# A Nanobody on the Helical Face of TnpV

The surface considered here is distinguished by a tryptophan near the start of the target chain, a large, flat aromatic side chain at the edge of a mostly helical site. The target is TnpV, a bacterial protein, and the sequence shown may be only one domain of it. The binder is a nanobody, a single antibody domain that contacts its target mainly through three loops, CDR1, CDR2 and CDR3. Every structure below is a computed model, and every binding effect is a computational prediction, not a measurement.

Target sequence: MNRYGRQAETMWKQACPGRYAALEDPEAFFTGLGKLAMEMVLDLEVKIAGPDVPGEAYLEKVGRLNAARNQAEEVARAEILAPPETEEPDEEDEDPGDPGSNLLAWINRHEHQSSQEDELD

Starting binder sequence: QVQLVESGGGLVQAGGSLRLSCAASGYTDDIRYNGWYRQAPGKERELVAGILIRSGITYYADSVKGRFTISRDNAKNTVYLQMNSLKPEDTAVYYCAAYDPSGDPGFYWGQGTQVTVSS

Co-folded model of the target and the binder:
């Protein structure tokens, strides 16, 4: 399972634990979802970055490619990896507070400590 | 819940074209993705093309870039795969897929349509 699949699994456990528990094979499901996201990111980052810029310096190209990857990852996270919104009626009280901030705080802690595993293992 | 029906497969000469259609019927809550996948005998199912429903962004496997085009008609709830410059290596069963994270089990598949490209 790649990092996108692990991110999705973490978000599902927190946002929709009942639907997560109902998955017959969560390892296979999130492995597949992570592979889909990786393929999207690889294609999208090339598309967002665009063709090479004539006369572009090396560091400018690196910066452009990194920004394109970050944007591609945001798209995959929002449109594919995010858990279903309709499963929250039991926990959703129309006041999620700041669930994005809480999730980001959790991700930052875990990405800094335990999610340092590389995709190029 | 969601049923996907493919059409447009068949036998075609190398260099020819086919257009696959996939109509979604039934009722969907949160389809986020449509994709075309293919499986040749003895091989794993692989992504061919995908489209994100909300943004309209499209993706292609390297082996089909410039030859295949995915598109969607939102009014007809139908996704298409235009396949041009077909090669014998494109021979496979082509599957339409939809991803709905609110559905059970979240991924929906058609029964597949055979595409055979003869030399």
């Amino acid at each position: 399972m790649n990092r996108y699949g692990r991110q999705a699994e973490t978000m599902w456990k927190q946002a929709c634990p009942g639907r997560y528990a109902a998955l017959e094979d969560p390892e296979a499901f999130f492995t597949g979802l992570g592979k889909l996201a990786m393929e999207m990111v690889l294609d999208l980052e090339v598309k967002i970055a665009g063709p090479d810029v004539p006369g572009e310096a090396y560091l400018e190209k690196v910066g452009r490619l990194n920004a394109a990857r970050n944007q591609a990852e945001e798209v995959a996270r929002a449109e594919i990896l995010a858990p279903p919104e309709t499963e929250e009626p039991d926990e959703e009280d129309e006041d999620p507070g700041d669930p994005g901030s809480n999730l980001l705080a959790w991700i930052n802690r875990h990405e800094h400590q335990s999610s340092q595993e590389d995709e190029l293992d | 819940q969601v049923q996907l029906v493919e059409s447009g497969g068949g036998l075609v000469q190398a260099g020819g074209s086919l257009r696959l259609s996939c109509a979604a019927s039934g009722y969907t809550d949160d389809i986020r993705y449509n994709g075309w996948y293919r499986q040749a005998p003895g091989k794993e199912r692989e992504l061919v093309a995908g489209i994100l429903i909300r943004s309209g962004i499209t993706y292609y496997a390297d082996s089909v870039k410039g030859r295949f085009t995915i598109s969607r008609d939102n009014a007809k709830n139908t996704v298409y795969l235009q396949m041009n410059s077909l090669k014998p290596e494109d021979t496979a069963v082509y599957y339409c897929a939809a991803y709905d994270p609110s559905g059970d089990p979240g991924f929906y598949w058609g029964q597949g349509t055979q595409v055979t490209v003869s030399s």

Residue numbers run sequentially along each chain and do not follow an antibody numbering scheme. The tryptophan is W12. Around it the target offers a greasy strip (F29, L33, L36, M40, I80), acidic residues (E39, D43, E79) and a short loop at A82, P83 and P84. In the starting model, the binder's CDR3 covers W12, F29 and L33, its CDR2 lies over M40, L44 and I80, and R32 in CDR1 reaches the loop. Each trial below is compared with the working design, which changes only when a variant is predicted to be better.

## The aromatic patch and the loops around it

Trial 1 introduces P105Y in CDR3. In the working design, P105 only grazes the target's L23 and F29. By computation, P105Y appears to be neutral for binding, and the working design stays as it was. Y105 still has only a light contact with F29, while the backbone of the binder's P101 gains a hydrogen bond to R19 in a slightly shifted pose. The larger aromatic ring finds little new surface, which may be why the prediction hardly moves.

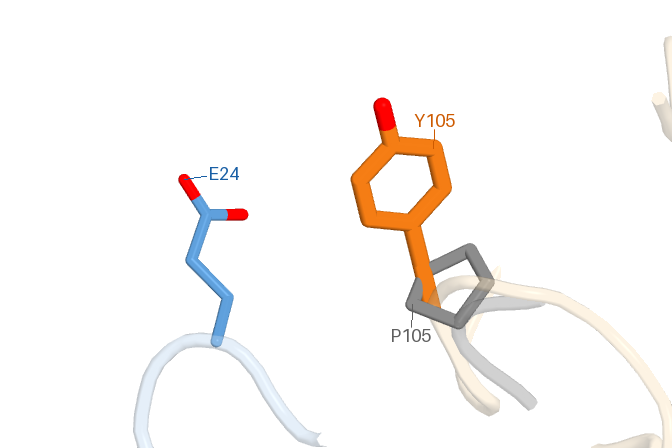
Close-up of P105Y, with the old side chain in gray, the new one in orange and the target's E24 in blue. The close-ups each come from a single predicted structure, whose polar contacts are dashed; some don't hold up in repeat predictions, and the text doesn't count them.

Trial 2 introduces D30S in CDR1, where D30 has no lasting contact with the target. Relative to the working design, D30S makes the binder a better predicted binder of the target, and the mutation is carried forward. S30 makes no lasting contact either, although the pose shifts. The contacts therefore do not explain the gain. One possible reason is charge: TnpV is rich in acidic residues, and the mutation removes a negative charge from the binder.

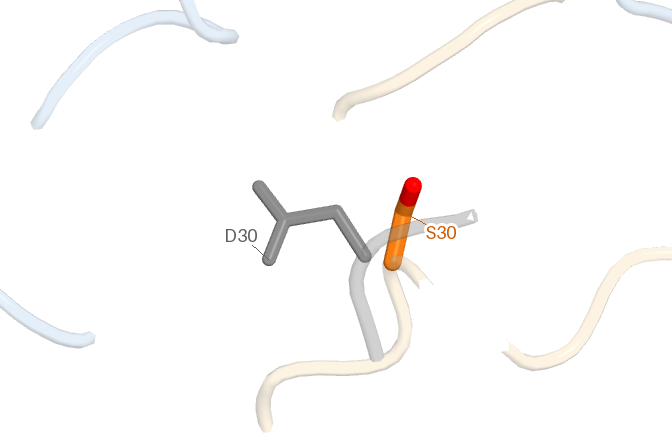
Close-up of D30S, with no target residue close enough to be drawn.

Trial 3 returns to CDR3 with Y99W. Y99 rests against F29 and L33 on the target. One would expect the Y99W variant to bind the target just as tightly as the working design, which is kept. W99 holds both of those contacts, adds W12, and its side chain hydrogen-bonds to the backbone of I80. Both residues are large and aromatic, so the swap probably preserves what matters here, and the extra contacts bring no predicted gain.

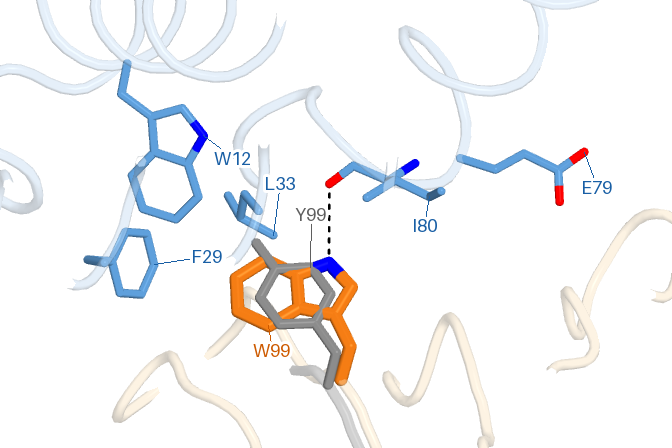
Close-up of Y99W, with the target's W12, F29, L33, E79 and I80.

## CDR2 over M40 and I80

Trial 4 combines L52W/S102D/P105V. In the working design, L52 in CDR2 nestles among the target's M40, E79 and I80. In CDR3, S102 lightly meets R19 and P84, and P105 now lies against W12, L23 and F29. By computation, L52W/S102D/P105V appears to compromise binding severely, and none of the three is kept. W52 keeps the leucine's contacts and adds L36, but V105 retains only a slight contact with F29, and the binder's Y59 loses M40. D102 stays lightly placed near R19, P84 and E85. The lost hydrophobic contacts may contribute, but the trial cannot divide the blame among the three mutations.

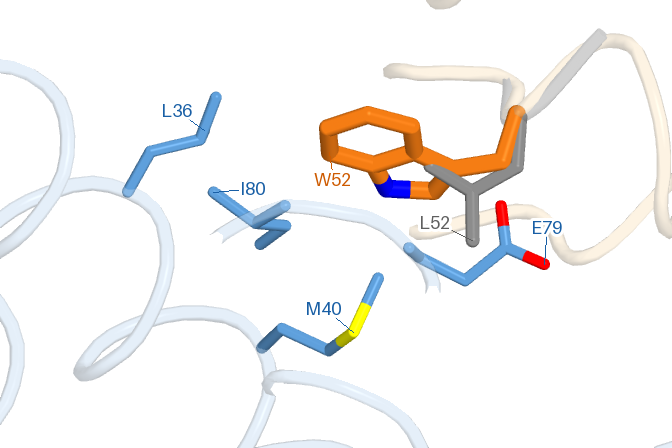
Close-up of L52W, the old binder laid onto the new pose, with the target's L36, M40, E79 and I80.

Trial 5 introduces L52F alone, at the same leucine with the same three neighbors, M40, E79 and I80. Relative to the working design, L52F makes the binder a poorer predicted binder of the target, and L52 stays. F52 touches the same three residues, yet two neighbors in CDR2 lose ground: I57 comes away from L44, and Y59 from M40. The bulkier ring probably claims space that those neighbors need.

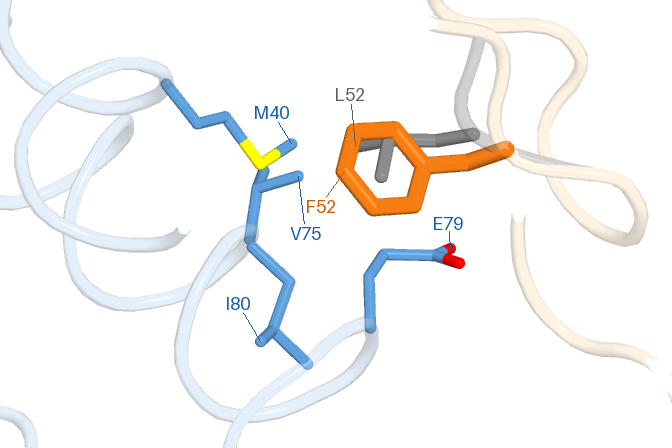
Close-up of L52F, with the target's M40, V75, E79 and I80.

## The CDR3 turn beside R19

Trial 6 combines S102P/G103I/D104H, three consecutive positions in CDR3. S102 lightly meets the target's R19 and P84, G103 has a faint contact with R19, and D104 has no lasting contact. One would expect the S102P/G103I/D104H variant to bind the target more weakly than the working design, which is retained. The contacts at all three positions are much as before, though the pose shifts, so they do not explain the loss. Proline is rigid and isoleucine is bulkier than glycine, so a change in the loop's shape is a plausible cause, but no single mutation can be singled out.

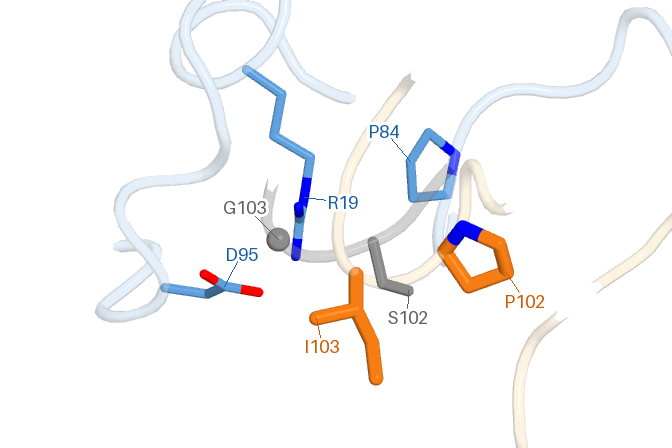
Close-up of S102P and G103I, the old binder laid onto the new pose, with the target's R19, P84 and D95.

Trial 7 introduces G103R alone. G103 has only that faint contact with R19. By computation, G103R appears to boost binding, and it joins D30S in the working design. The backbone of R103 now forms a hydrogen bond to R19, while the long side chain has no lasting contact of its own. A general attraction between the added positive charge and this acidic target may help, but the model shows no specific salt bridge to confirm it.

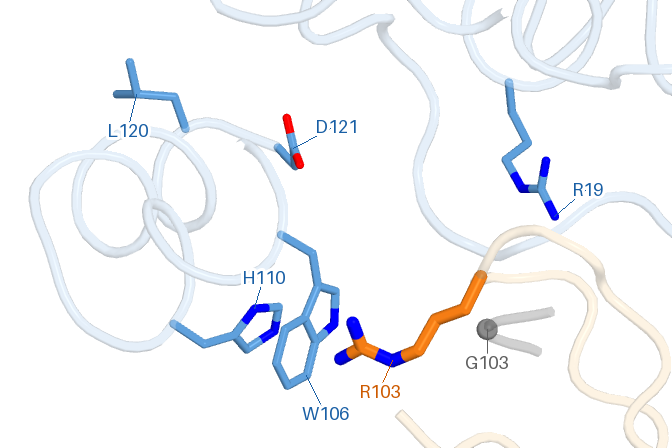
Close-up of G103R, with the target's R19, W106, H110, L120 and D121.

## From the CDR2 tip to the CDR1 edge

Trial 8 introduces I53S in CDR2. I53 has no lasting contact with the target. Relative to the working design, I53S makes the binder a poorer predicted binder of the target, and I53 remains. S53 brushes E79, and the backbone of S102 gains a hydrogen bond to R19 as the pose shifts. Neither change accounts for the loss, so its cause stays open.

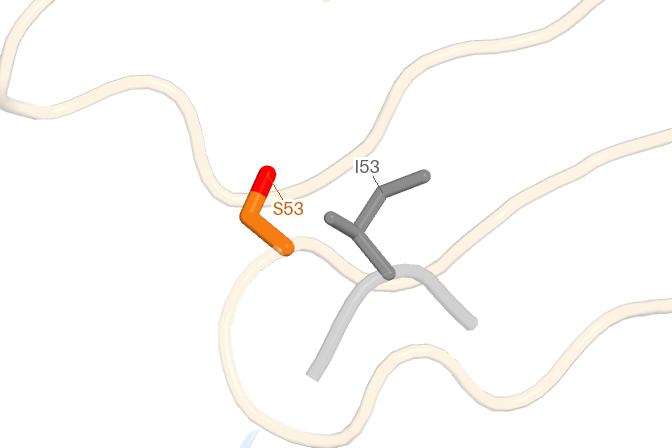
Close-up of I53S, with no target residue close enough to be drawn.

Trial 9 introduces R32N in CDR1. The side chain of R32 hydrogen-bonds to the target's backbone at A82 and P83. One would expect the R32N variant to bind the target far more weakly than the working design, so R32 is retained. N32 instead hydrogen-bonds to the backbone of E79. Nearby, S55 loses both its backbone and side-chain hydrogen bonds to E79, and P101 loses W12. New contacts from Y33 to I80 and from the backbone of S102 to R19 do not make up for this in the prediction. Asparagine is shorter than arginine, which probably leaves the A82–P83 loop out of reach.

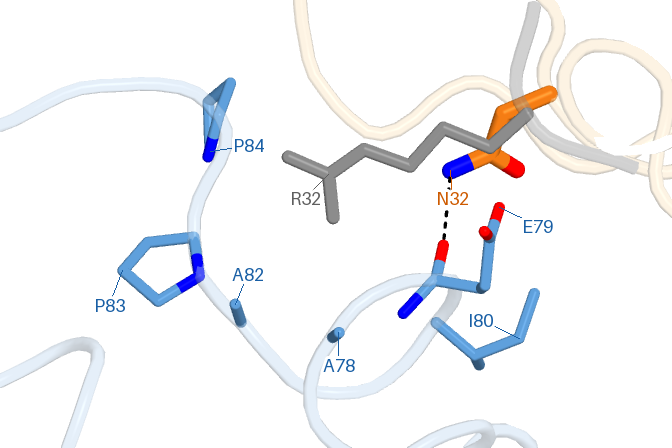
Close-up of R32N, with the target's A78, E79, I80, A82, P83 and P84.

Trial 10 introduces Y33R, also in CDR1. Y33 lies against L36 on the target. By computation, Y33R appears to compromise binding severely, and the mutation is dropped. The variant's placement is too uncertain for new contacts to be read. A plausible reason is that a charged, strongly water-loving side chain replaces an aromatic one beside a greasy leucine.

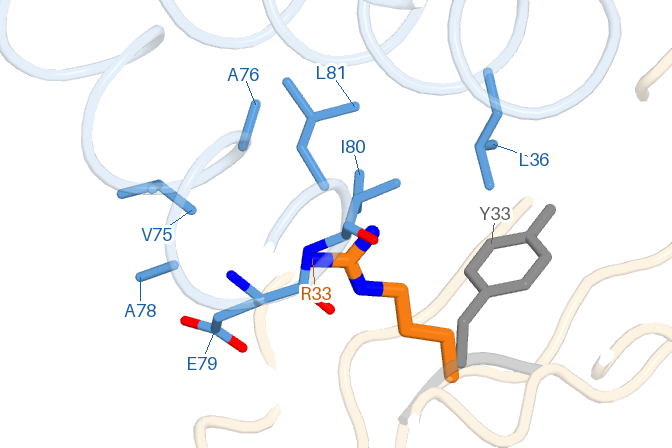
Close-up of Y33R, the variant laid onto the earlier design's pose, with the target's L36, V75, A76, A78, E79, I80 and L81.

Trial 11 combines R32F/Y59K/G106K. R32 makes its hydrogen bonds to the backbone of A82 and P83, Y59 in CDR2 contacts E39, M40 and D43, and G106 in CDR3 lightly meets R19 and F29. Relative to the working design, R32F/Y59K/G106K makes the binder a far poorer predicted binder of the target, and all three mutations are discarded. Again the model gives no dependable placement. Phenylalanine cannot replace arginine's side-chain hydrogen bonds, which may be part of the cause, but the shares of Y59K and G106K are unknown.

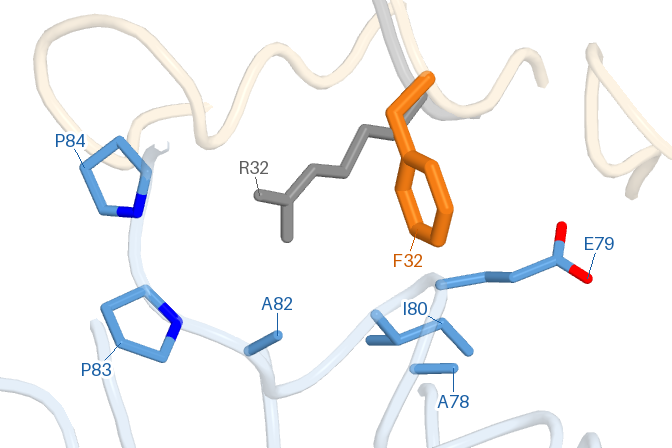
Close-up of R32F, the variant laid onto the earlier design's pose, with the target's A78, E79, I80, A82, P83 and P84.

## CDR3 and the proline loop

Trial 12 introduces S102Y. S102 touches R19 and P84 only lightly. One would expect the S102Y variant to bind the target more weakly than the working design, and S102 stays. Y102 gains firm contact with P84 and a side-chain hydrogen bond to the backbone of E85, but the pose shifts and I57 in CDR2 loses L44. The large ring may secure its own contacts at the expense of the fit elsewhere.

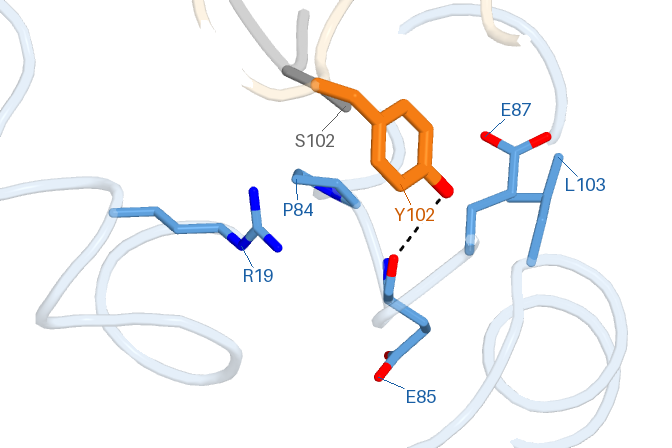
Close-up of S102Y, the old binder laid onto the new pose, with the target's R19, P84, E85, E87 and L103.

Trial 13 combines R32G/L52I/P101D. R32 holds the backbone of A82 and P83, and L52 sits among M40, E79 and I80. P101 in CDR3 lies against W12 and P84, with a backbone hydrogen bond to R19. By computation, R32G/L52I/P101D appears to compromise binding severely, and the working design is unchanged. No reliable pose emerges from which to read new contacts. Glycine has no side chain to hydrogen-bond to the loop, and aspartate puts a charge where proline met a tryptophan; either could contribute, but neither is isolated.

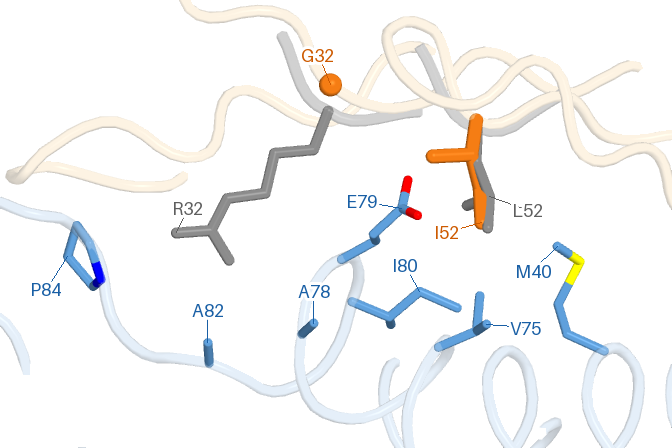
Close-up of R32G and L52I, the variant laid onto the earlier design's pose, with the target's M40, V75, A78, E79, I80, A82 and P84.

## CDR1 and CDR2 across the helices

Trial 14 combines Y33F/N34T/I53S. Y33 lies against L36, while N34 in CDR1 and I53 in CDR2 have no lasting contact with the target. Relative to the working design, Y33F/N34T/I53S makes the binder a better predicted binder of the target, and all three mutations are carried forward. F33 keeps the contact with L36, T34 and S53 remain without lasting contacts, and the pose shifts. Phenylalanine keeps the aromatic ring and drops a polar hydroxyl, which suits a greasy neighbor. Because I53S alone was predicted to be harmful, the benefit probably depends on Y33F, N34T or the combination, but the trial does not say which.

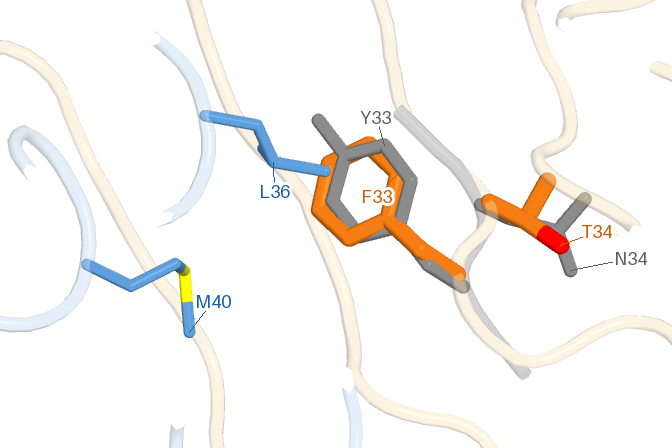
Close-up of Y33F and N34T, the old binder laid onto the new pose, with the target's L36 and M40.

Trial 15 introduces L52I alone. L52 still sits against M40, E79 and I80. One would expect the L52I variant to bind the target more weakly than the working design, which keeps its leucine. I52 holds M40 and E79 but loses I80. S55 gives up both hydrogen bonds to E79, and P105 loses W12. Gains appear elsewhere: F33 reaches I80, R54 forms a salt bridge with E79, and F107 meets F29. Isoleucine is as greasy as leucine but differently branched, so shape is the likelier problem.

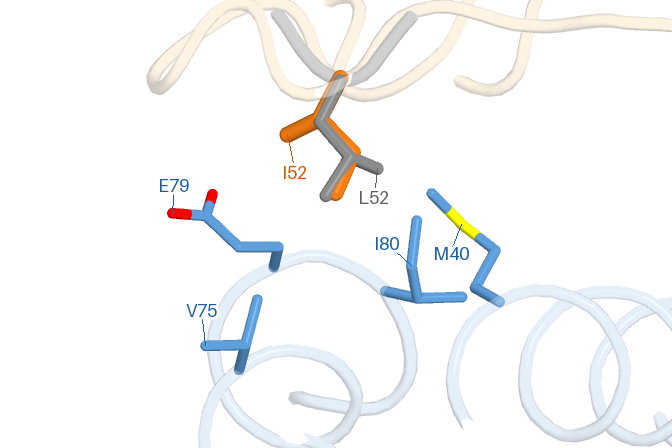
Close-up of L52I, with the target's M40, V75, E79 and I80.

Trial 16 combines R32I/L52Q/S102L. R32 holds the backbone of A82 and P83, L52 fills its place by M40, E79 and I80, and S102 lightly meets R19 and P84. By computation, R32I/L52Q/S102L appears to compromise binding, and none of the three is adopted. The binder settles in a different pose: Q52 contacts L36 and its side chain hydrogen-bonds to that residue's backbone, I32 only skims E79 and I80, and L102 has no lasting contact. Losing arginine's hydrogen bonds and leucine's greasy contacts may both matter, but their effects cannot be separated.

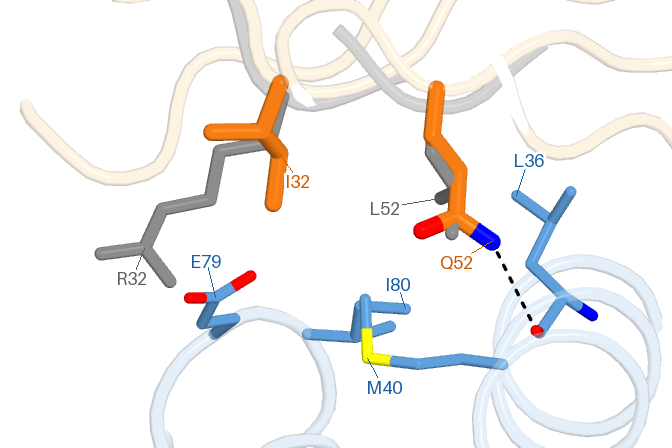
Close-up of R32I and L52Q, the old binder laid onto the new pose, with the target's L36, M40, E79 and I80.

Trial 17 introduces R54K in CDR2. R54 lies against E79 on the target. Relative to the working design, R54K makes the binder an equivalent predicted binder of the target, and R54 is kept. K54 has a slighter contact with E79, and the pose shifts a little. Both side chains are long and positively charged, which probably explains why the exchange is tolerated beside an acidic residue.

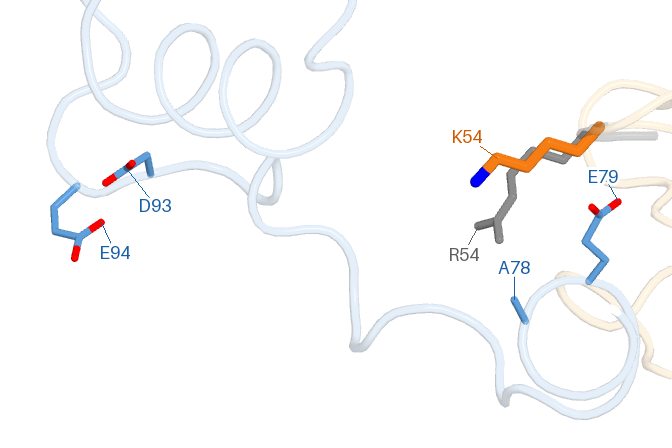
Close-up of R54K, with the target's A78, E79, D93 and E94.

## The overall best design

The best design overall is the one reached in trial 14. It carries D30S, Y33F, N34T, I53S and G103R, and it is predicted to bind far better than the starting design.

Final binder sequence: QVQLVESGGGLVQAGGSLRLSCAASGYTDSIRFTGWYRQAPGKERELVAGILSRSGITYYADSVKGRFTISRDNAKNTVYLQMNSLKPEDTAVYYCAAYDPSRDPGFYWGQGTQVTVSS

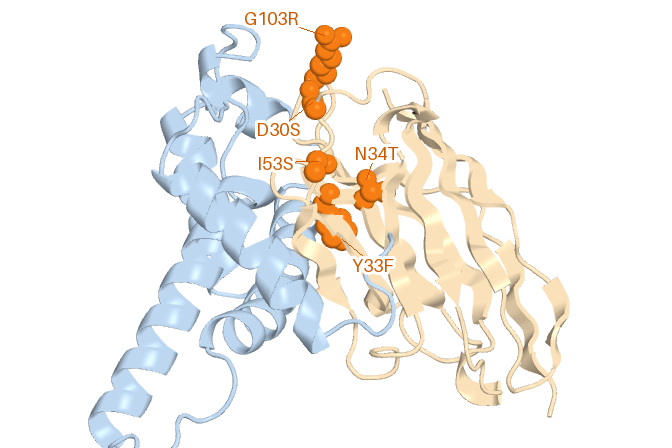
The whole final complex, with the target in pale blue, the binder in pale orange and the side chains that differ from the start as orange spheres.

## What this target wants from a binder

The predictions favor a binder that matches the greasy strip closely and reaches the neighboring loop. Position 52 calls for leucine: phenylalanine and isoleucine each weaken predicted binding alone, and the combinations containing tryptophan or glutamine also lose. Position 32 calls for arginine, whose side chain holds the backbone at A82 and P83. Asparagine alone is predicted to be far worse, and no combination that replaces this arginine succeeds.

Position 33 favors an aromatic residue against L36. Tyrosine serves, phenylalanine belongs to a favorable combination, and arginine is strongly disfavored. Position 99 accepts tyrosine or tryptophan beside F29 and L33. Position 54 accepts arginine or lysine near E79.

In CDR3, position 102 is best left as a small serine. Tyrosine alone is unfavorable, and proline, aspartate and leucine appear only in losing combinations. Arginine at 103 and serine at 30 are favored, perhaps because they make the binder less negative toward an acidic target. Serine at 53 is acceptable only in the company of Y33F and N34T, so it should not be copied alone.

Other contacts in the final model deserve care although no trial isolates them: S55 with E79, I57 with L44 and V75, Y59 with E39, M40 and D43, K65 with D43, and P101 with W12. The main things to avoid are reshaping the leucine at 52, giving up the arginine at 32, placing a charge at 33, and judging a mutation by its own new contacts while its neighbors lose theirs.